User: The target is a DinB family protein from Bacteroidota, possibly a single domain of it: MIAQITQPVTSLLSQLQTLLEMLTDDQYSEKVPLLSNASLGQHVRHIIEFFLELENGYATGTVNYDGRKRDFAIETRRSAALDAIQVVTMNLKKENKQLMLTADFGSDALCQVLTSYERELVYNLEHTIHHMALLRIGVNAVSAVELPDNFGVAISTLKYRKLCAQ

The starting minibinder is: GRRRRNFEEFEERAEDFEEFFEELLELLEEAEESGNPRLRRLARELREALEAIWHHAHHHGRHDDFDYHEIALNIARAFFRSLQ

Computed backbone of the complex, before any changes:
Amino acid sequence: MIAQITQPVTSLLSQLQTLLEMLTDDQYSEKVPLLSNASLGQHVRHIIEFFLELENGYATGTVNYDGRKRDFAIETRRSAALDAIQVVTMNLKKENKQLMLTADFGSDALCQVLTSYERELVYNLEHTIHHMALLRIGVNAVSAVELPDNFGVAISTLKYRKLCAQ
Amino acid sequence: GRRRRNFEEFEERAEDFEEFFEELLELLEEAEESGNPRLRRLARELREALEAIWHHAHHHGRHDDFDYHEIALNIARAFFRSLQ
Repeated sequence: MIAQITQPVTSLLSQLQTLLEMLTDDQYSEKVPLLSNASLGQHVRHIIEFFLELENGYATGTVNYDGRKRDFAIETRRSAALDAIQVVTMNLKKENKQLMLTADFGSDALCQVLTSYERELVYNLEHTIHHMALLRIGVNAVSAVELPDNFGVAISTLKYRKLCAQ
Repeated sequence: GRRRRNFEEFEERAEDFEEFFEELLELLEEAEESGNPRLRRLARELREALEAIWHHAHHHGRHDDFDYHEIALNIARAFFRSLQ
């Protein structure tokens, strides 16, 4: 069960590592008008820090993505992002565990709901895929890097998109 | 067709952002059937980005660091520029 979720996640993180190795730090931190002046680095940092918050929440029992630690170095330097991706990848495979998710569901009141490590991995897989679609149009805007057709695409994600037909 | 005129006419016809989103998706899907390979590839990439924004805004929570509404407007602007 857990390996069926971690394998697509690891595949996408490997694609991000390859992308980072093909960019310069200037391209990585460049503000992109198409992305409303966000940088590629802001999107990559967002992906990484959600995984890091899940890892922290695994240890403490509670995940709070809104309260995640933010590290500007990950946003601006590819070496910091690559180091963080390595940490996420090395710690990804864990036994499933019940967790609490703290979130604002739109009422300005924080709520806690039951979740699990596996459920949060699925959420983070989808979250990663969505940011990688935005990264693709951003990369095309700042560089001549040619991304593979499967950039941001995982087998299980393709199945979910077909089943959810939206 | 009217779908190729300009961004301003497109934006004015939509009554709300969800309608804007749905109409833009239709335009991008139509462009993916174009005989022009560059337009097909651009339209596919823009459509996938637009779908990611919609799912993210409705399914992945709130208070992200990103202005998804403005990114969707920029996607529309980029598409209409590519038709000129």

Advisor: All structures and binding effects discussed here are computed predictions, not measurements.

User: The first design changes the binder's leucine 46 to phenylalanine and aspartate 65 to glutamate. In helix 3, the leucine grazes target Ile137, while the loop aspartate forms salt bridges with target Arg45 and Arg68. Does the design gain or lose affinity?

Advisor: It gains predicted affinity and becomes the running best, keeping both edits. Phe46 rests against target Ile137, and Glu65 retains the salt bridges while reaching target His46. Longer side chains may fill the interface better, though neither edit is tested alone.

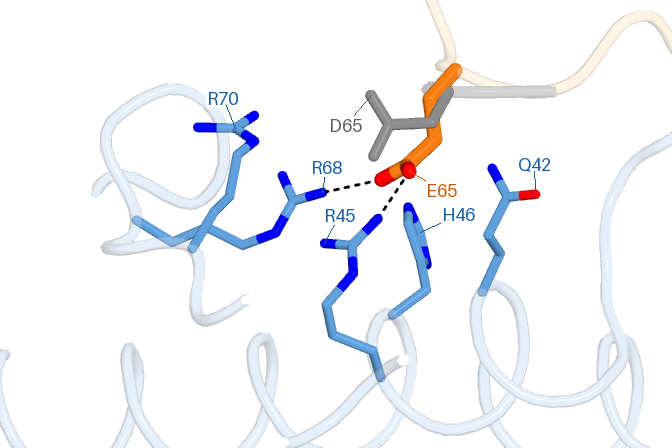
Aspartate 65 to glutamate near target Arg45, His46 and Arg68, with the old side chain gray, the new one orange and target residues blue. Dashes in these pictures mark polar contacts in a single prediction; the text goes by what most predictions agree on, which may be fewer bonds.

User: Next are arginine 62 to glutamate and glutamate 70 to glycine. The loop arginine meets target Asp104 and Gly106; the glutamate, in helix 4, touches target Ser36. What affinity change is expected?

Advisor: None to speak of, so the running best stays. Glu62 hydrogen-bonds to target His127 and His131, and binder Asp67 takes over at Ser36. The new contacts may simply offset the old.

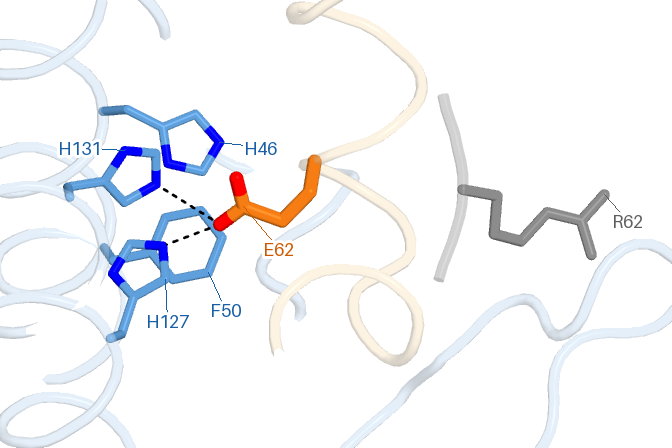
Arginine 62 to glutamate near target His46, His127 and His131, with the old binder overlaid on the new pose.

User: Histidine 55, in helix 3, touches target His130, and histidine 60, in the loop, touches target Tyr123. What do histidine 55 to asparagine and histidine 60 to glutamine do to affinity?

Advisor: Nothing meaningful is predicted, and neither is kept. Both new side chains only brush the target, suggesting these rings are dispensable.

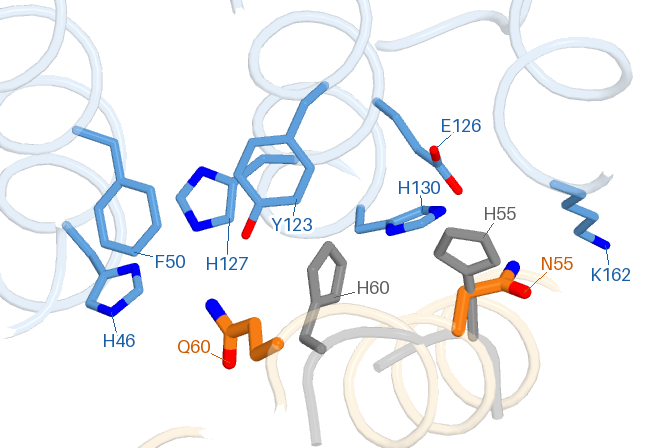
Histidine 55 to asparagine and histidine 60 to glutamine near target Tyr123 and His130.

User: Take histidine 55 to arginine, at that same His130 contact, with alanine 78 to glycine, where helix 4 skims target Leu34. Is affinity gained or lost?

Advisor: A great deal is lost in the prediction. Arg55 finds no lasting partner, and binder Asn74 loses its hydrogen bond to the Leu34 backbone. Asparagine at 55 is tolerated with little contact, so arginine's charge or glycine loosening the helix seems a likelier cause.

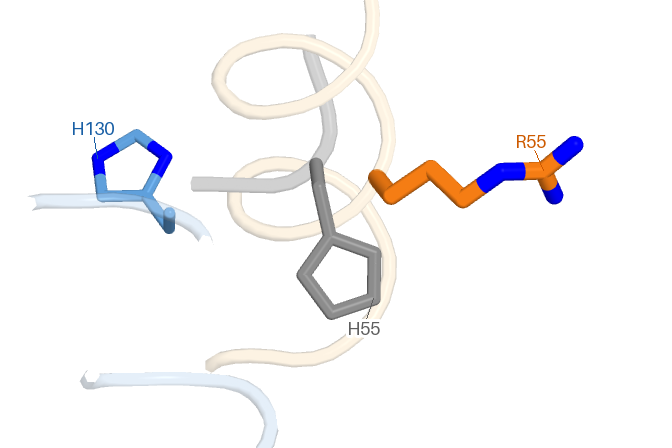
Histidine 55 to arginine beside target His130.

User: What change is expected from phenylalanine 46 to tyrosine, against target Ile137, and glutamate 65 to lysine, at the salt bridges to target Arg45 and Arg68?

Advisor: Essentially none is predicted, and the running best stands. Tyr46 preserves the ring contact, while Lys65 disengages. Even a charge reversal is tolerated, so those salt bridges probably contribute little.

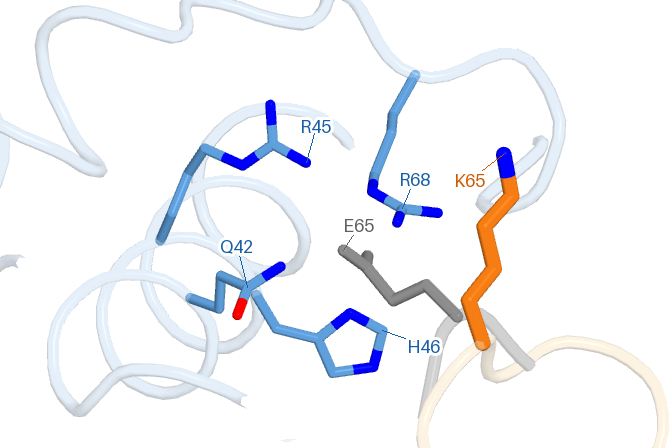
Glutamate 65 to lysine near target Arg45 and Arg68.

User: Alanine 52, in helix 3, lies against target His130, and isoleucine 71, in helix 4, against target Leu35. What do alanine 52 to leucine and isoleucine 71 to lysine do?

Advisor: They lower predicted affinity sharply, leaving no reliable bound arrangement to inspect. Leucine may crowd a tight spot, or lysine may put charge against a greasy surface.

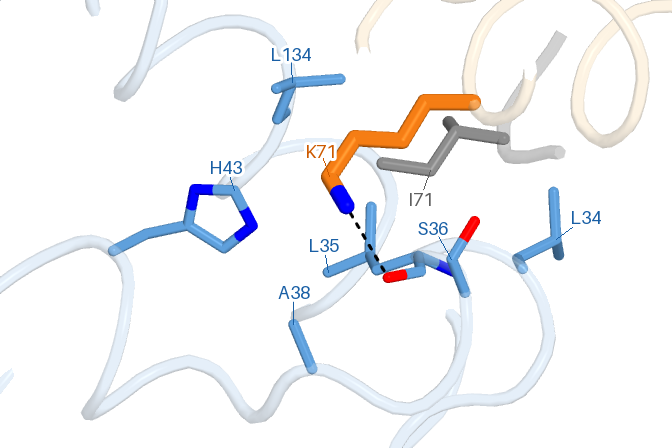
Isoleucine 71 to lysine near target Leu34, Leu35 and Ser36.

User: Now come arginine 62 to histidine, at target Asp104 and Gly106, and glutamate 65 to aspartate, at target Arg45 and Arg68. Does affinity rise or fall?

Advisor: Neither; predicted affinity is conserved, and the edits are dropped. His62 settles among the target's Phe50, Tyr65 and Tyr123, while binder Asp65 loses the salt bridges. This loop seems able to trade partners at little cost.

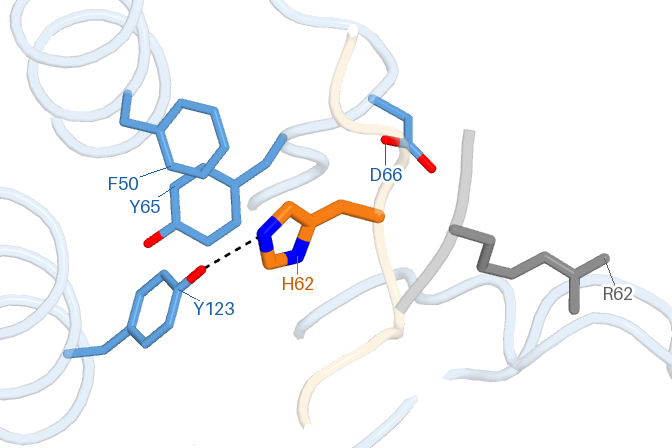
Arginine 62 to histidine near target Phe50, Tyr65 and Tyr123, with the old binder overlaid on the new pose.

User: What is expected from alanine 49 to valine, where helix 3 meets target Ile137, plus isoleucine 71 to leucine, against target Leu35?

Advisor: A large predicted decrease. Val49 reaches target Ala133 and Leu134 as well, and Leu71 still touches Leu35, but binder Glu45 and Asn74 lose hydrogen bonds to target Asn140 and Leu34, respectively. Valine may wedge the helices apart, although the reshaped side chain at 71 could also matter.

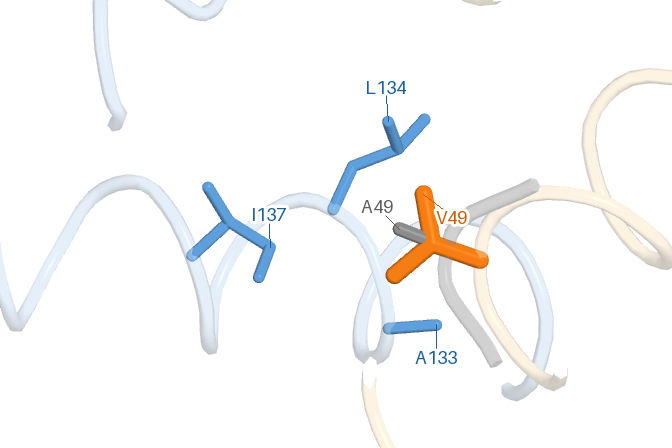
Alanine 49 to valine among target Ala133, Leu134 and Ile137.

User: Histidine 63, in the loop, has no regular target partner, and alanine 78 skims target Leu34. What do histidine 63 to alanine and alanine 78 to phenylalanine do?

Advisor: They lower predicted affinity. Ala63 stays unengaged, and Phe78 leans on target Pro33 and Leu34, while binder Asn74 loses its bond to Leu34. That bond also disappears in a tolerated design, so the contacts leave the drop unexplained.

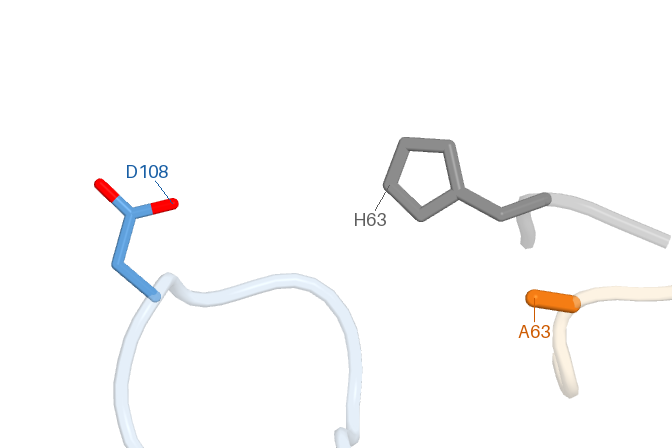
Histidine 63 to alanine, shown with target Asp108.

User: Does affinity go up or down with phenylalanine 46 to leucine, against target Ile137, and glutamate 70 to aspartate, against target Ser36?

Advisor: It is predicted to hold level, so the running best remains. Leu46 only grazes Ile137, while Asp70 hydrogen-bonds to Ser36. Either the effects cancel or both are small.

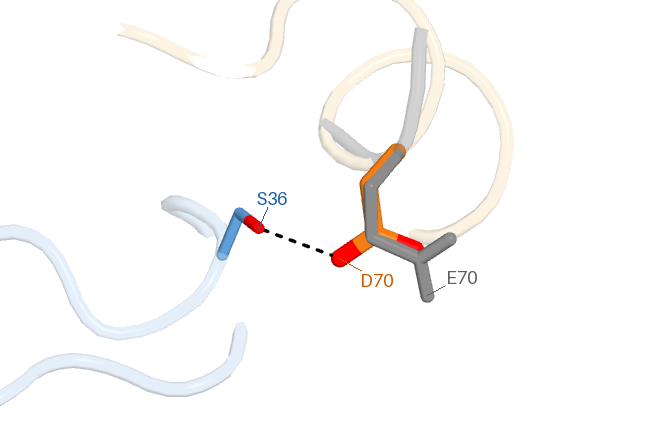
Glutamate 70 to aspartate beside target Ser36.

User: Isoleucine 53, in helix 3, touches target Leu134. Phenylalanine 66, in the loop, nestles among target Ala38, Gln42, His43, His46 and His131. What is expected from isoleucine 53 to valine with phenylalanine 66 to tyrosine?

Advisor: A decrease in computed affinity. Val53 scarcely reaches Leu134, while Tyr66 keeps the pocket contacts and hydrogen-bonds to the Gln42 backbone. Lost hydrophobic contact or the cost of burying a hydroxyl could be responsible.

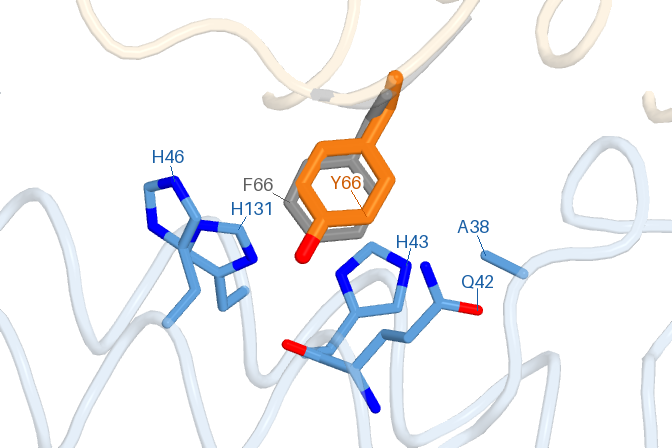
Phenylalanine 66 to tyrosine among target Ala38, Gln42, His43, His46 and His131.

User: What do histidine 56 to leucine, where helix 3 touches target His130, and glutamate 70 to glycine, at target Ser36, do to affinity?

Advisor: They raise predicted affinity, and both enter the new running best. Leu56 lies across target His130 and His131, and binder Asp67 hydrogen-bonds to Ser36. Gly70 brings no gain in its earlier pairing, which hints that leucine's nonpolar fit against the rings helps, without proving it.

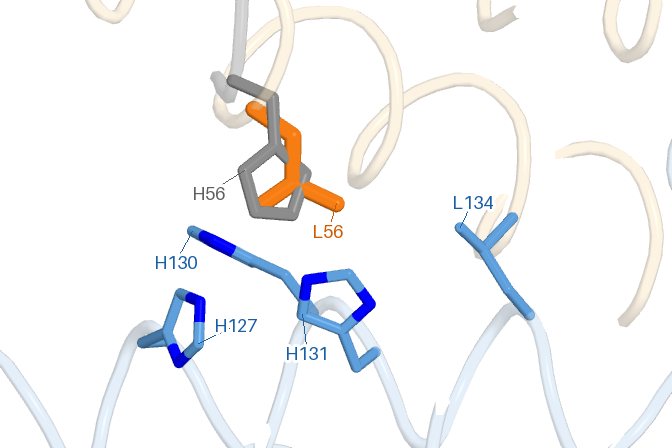
Histidine 56 to leucine near target His130 and His131.

User: Is affinity gained or lost with alanine 49 to serine, against target Ile137, and phenylalanine 66 to valine, in the pocket around target His43?

Advisor: It is lost, according to the prediction. Ser49 swaps its Ile137 contact for a hydrogen bond to the target's Ala133 backbone, and Val66 touches only His43. An underfilled pocket is a plausible cause, as is a polar group on a hydrophobic patch.

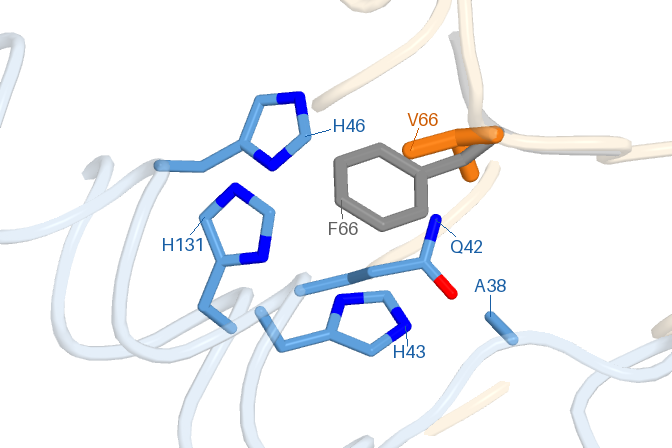
Phenylalanine 66 to valine near target Gln42, His43, His46 and His131.

User: Phenylalanine 21, in helix 2, makes no persistent target contact, and arginine 62 now just brushes target Asp66. What is expected from phenylalanine 21 to leucine and arginine 62 to glutamate?

Advisor: No real change is predicted, and neither is kept. Leu21 stays off the interface, while Glu62 hydrogen-bonds to target His46, His127 and His131. Those bonds may merely repay the cost of taking a carboxylate out of water.

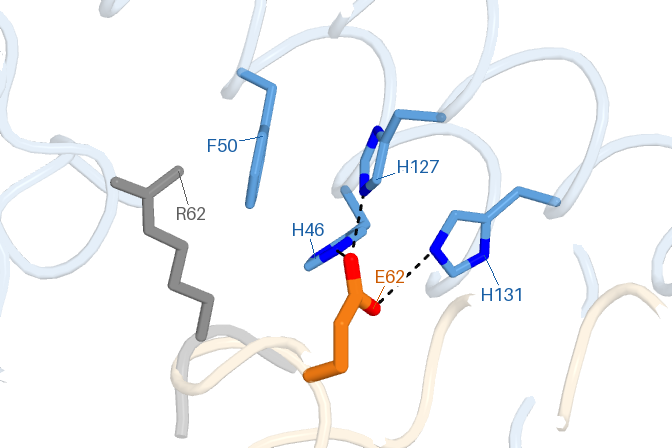
Arginine 62 to glutamate near target His46, His127 and His131, with the old binder superimposed on the new pose.

User: What do phenylalanine 46 to aspartate, against target Ile137, and isoleucine 53 to leucine, against target Leu134, do?

Advisor: They reduce predicted affinity. Asp46 hardly meets Ile137, while Leu53 maintains its contact. Charge probably suits this nonpolar patch poorly, though leucine's different branching may contribute.

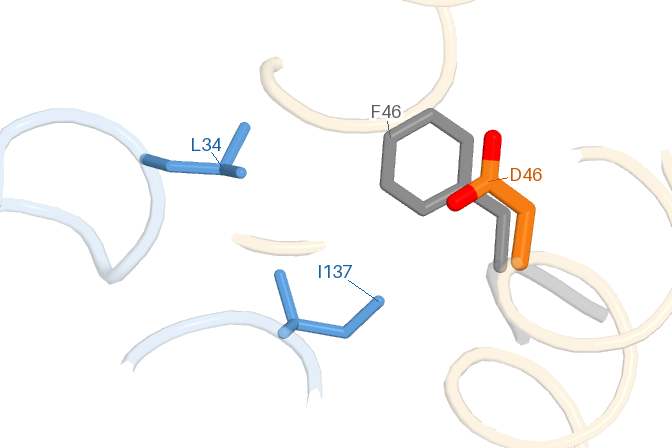
Phenylalanine 46 to aspartate near target Leu34 and Ile137.

User: Which design is best overall, and what does this target want?

Advisor: The best carries Phe46, Leu56, Glu65 and Gly70, and is predicted to bind better than the start, with a confidently modelled interface: GRRRRNFEEFEERAEDFEEFFEELLELLEEAEESGNPRLRRLAREFREALEAIWHLAHHHGRHDEFDYHGIALNIARAFFRSLQ

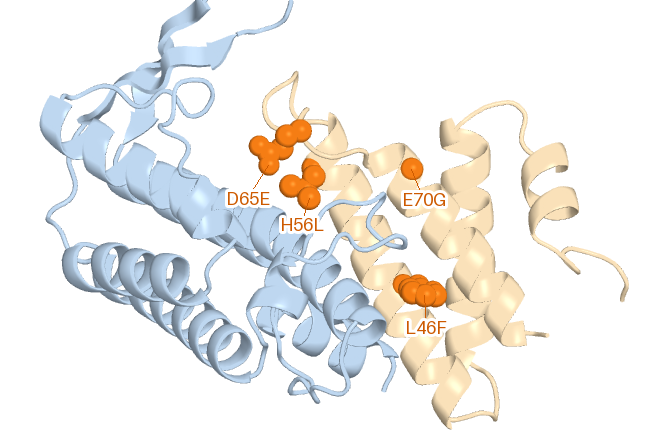
The final complex, with the target pale blue, the binder pale orange and side chains differing from the start as orange spheres.

The predictions favor a close, largely nonpolar fit, although paired edits leave individual contributions uncertain. On the binder, that means Phe66 filling the pocket around target His43, Leu56 against His130 and His131, Ile53 against Leu134, Ile71 against Leu35, and a ring or leucine at 46 against Ile137. Small alanines are favored at 49 and 52. Binder Glu45 and Asn74 supply polar contacts to target Arg136 and Asn140 and to the Pro33 backbone, respectively, but are never varied.

Binder positions 60, 62, 65 and 70 appear permissive, and extra hydrogen bonds alone bring no dependable predicted gain. The predictions argue against bulk at 49 or 52, charge at 46 or 71, smaller side chains at 53 or 66, and replacing Ala78. Arginine at 55 and tyrosine at 66 are also suspect.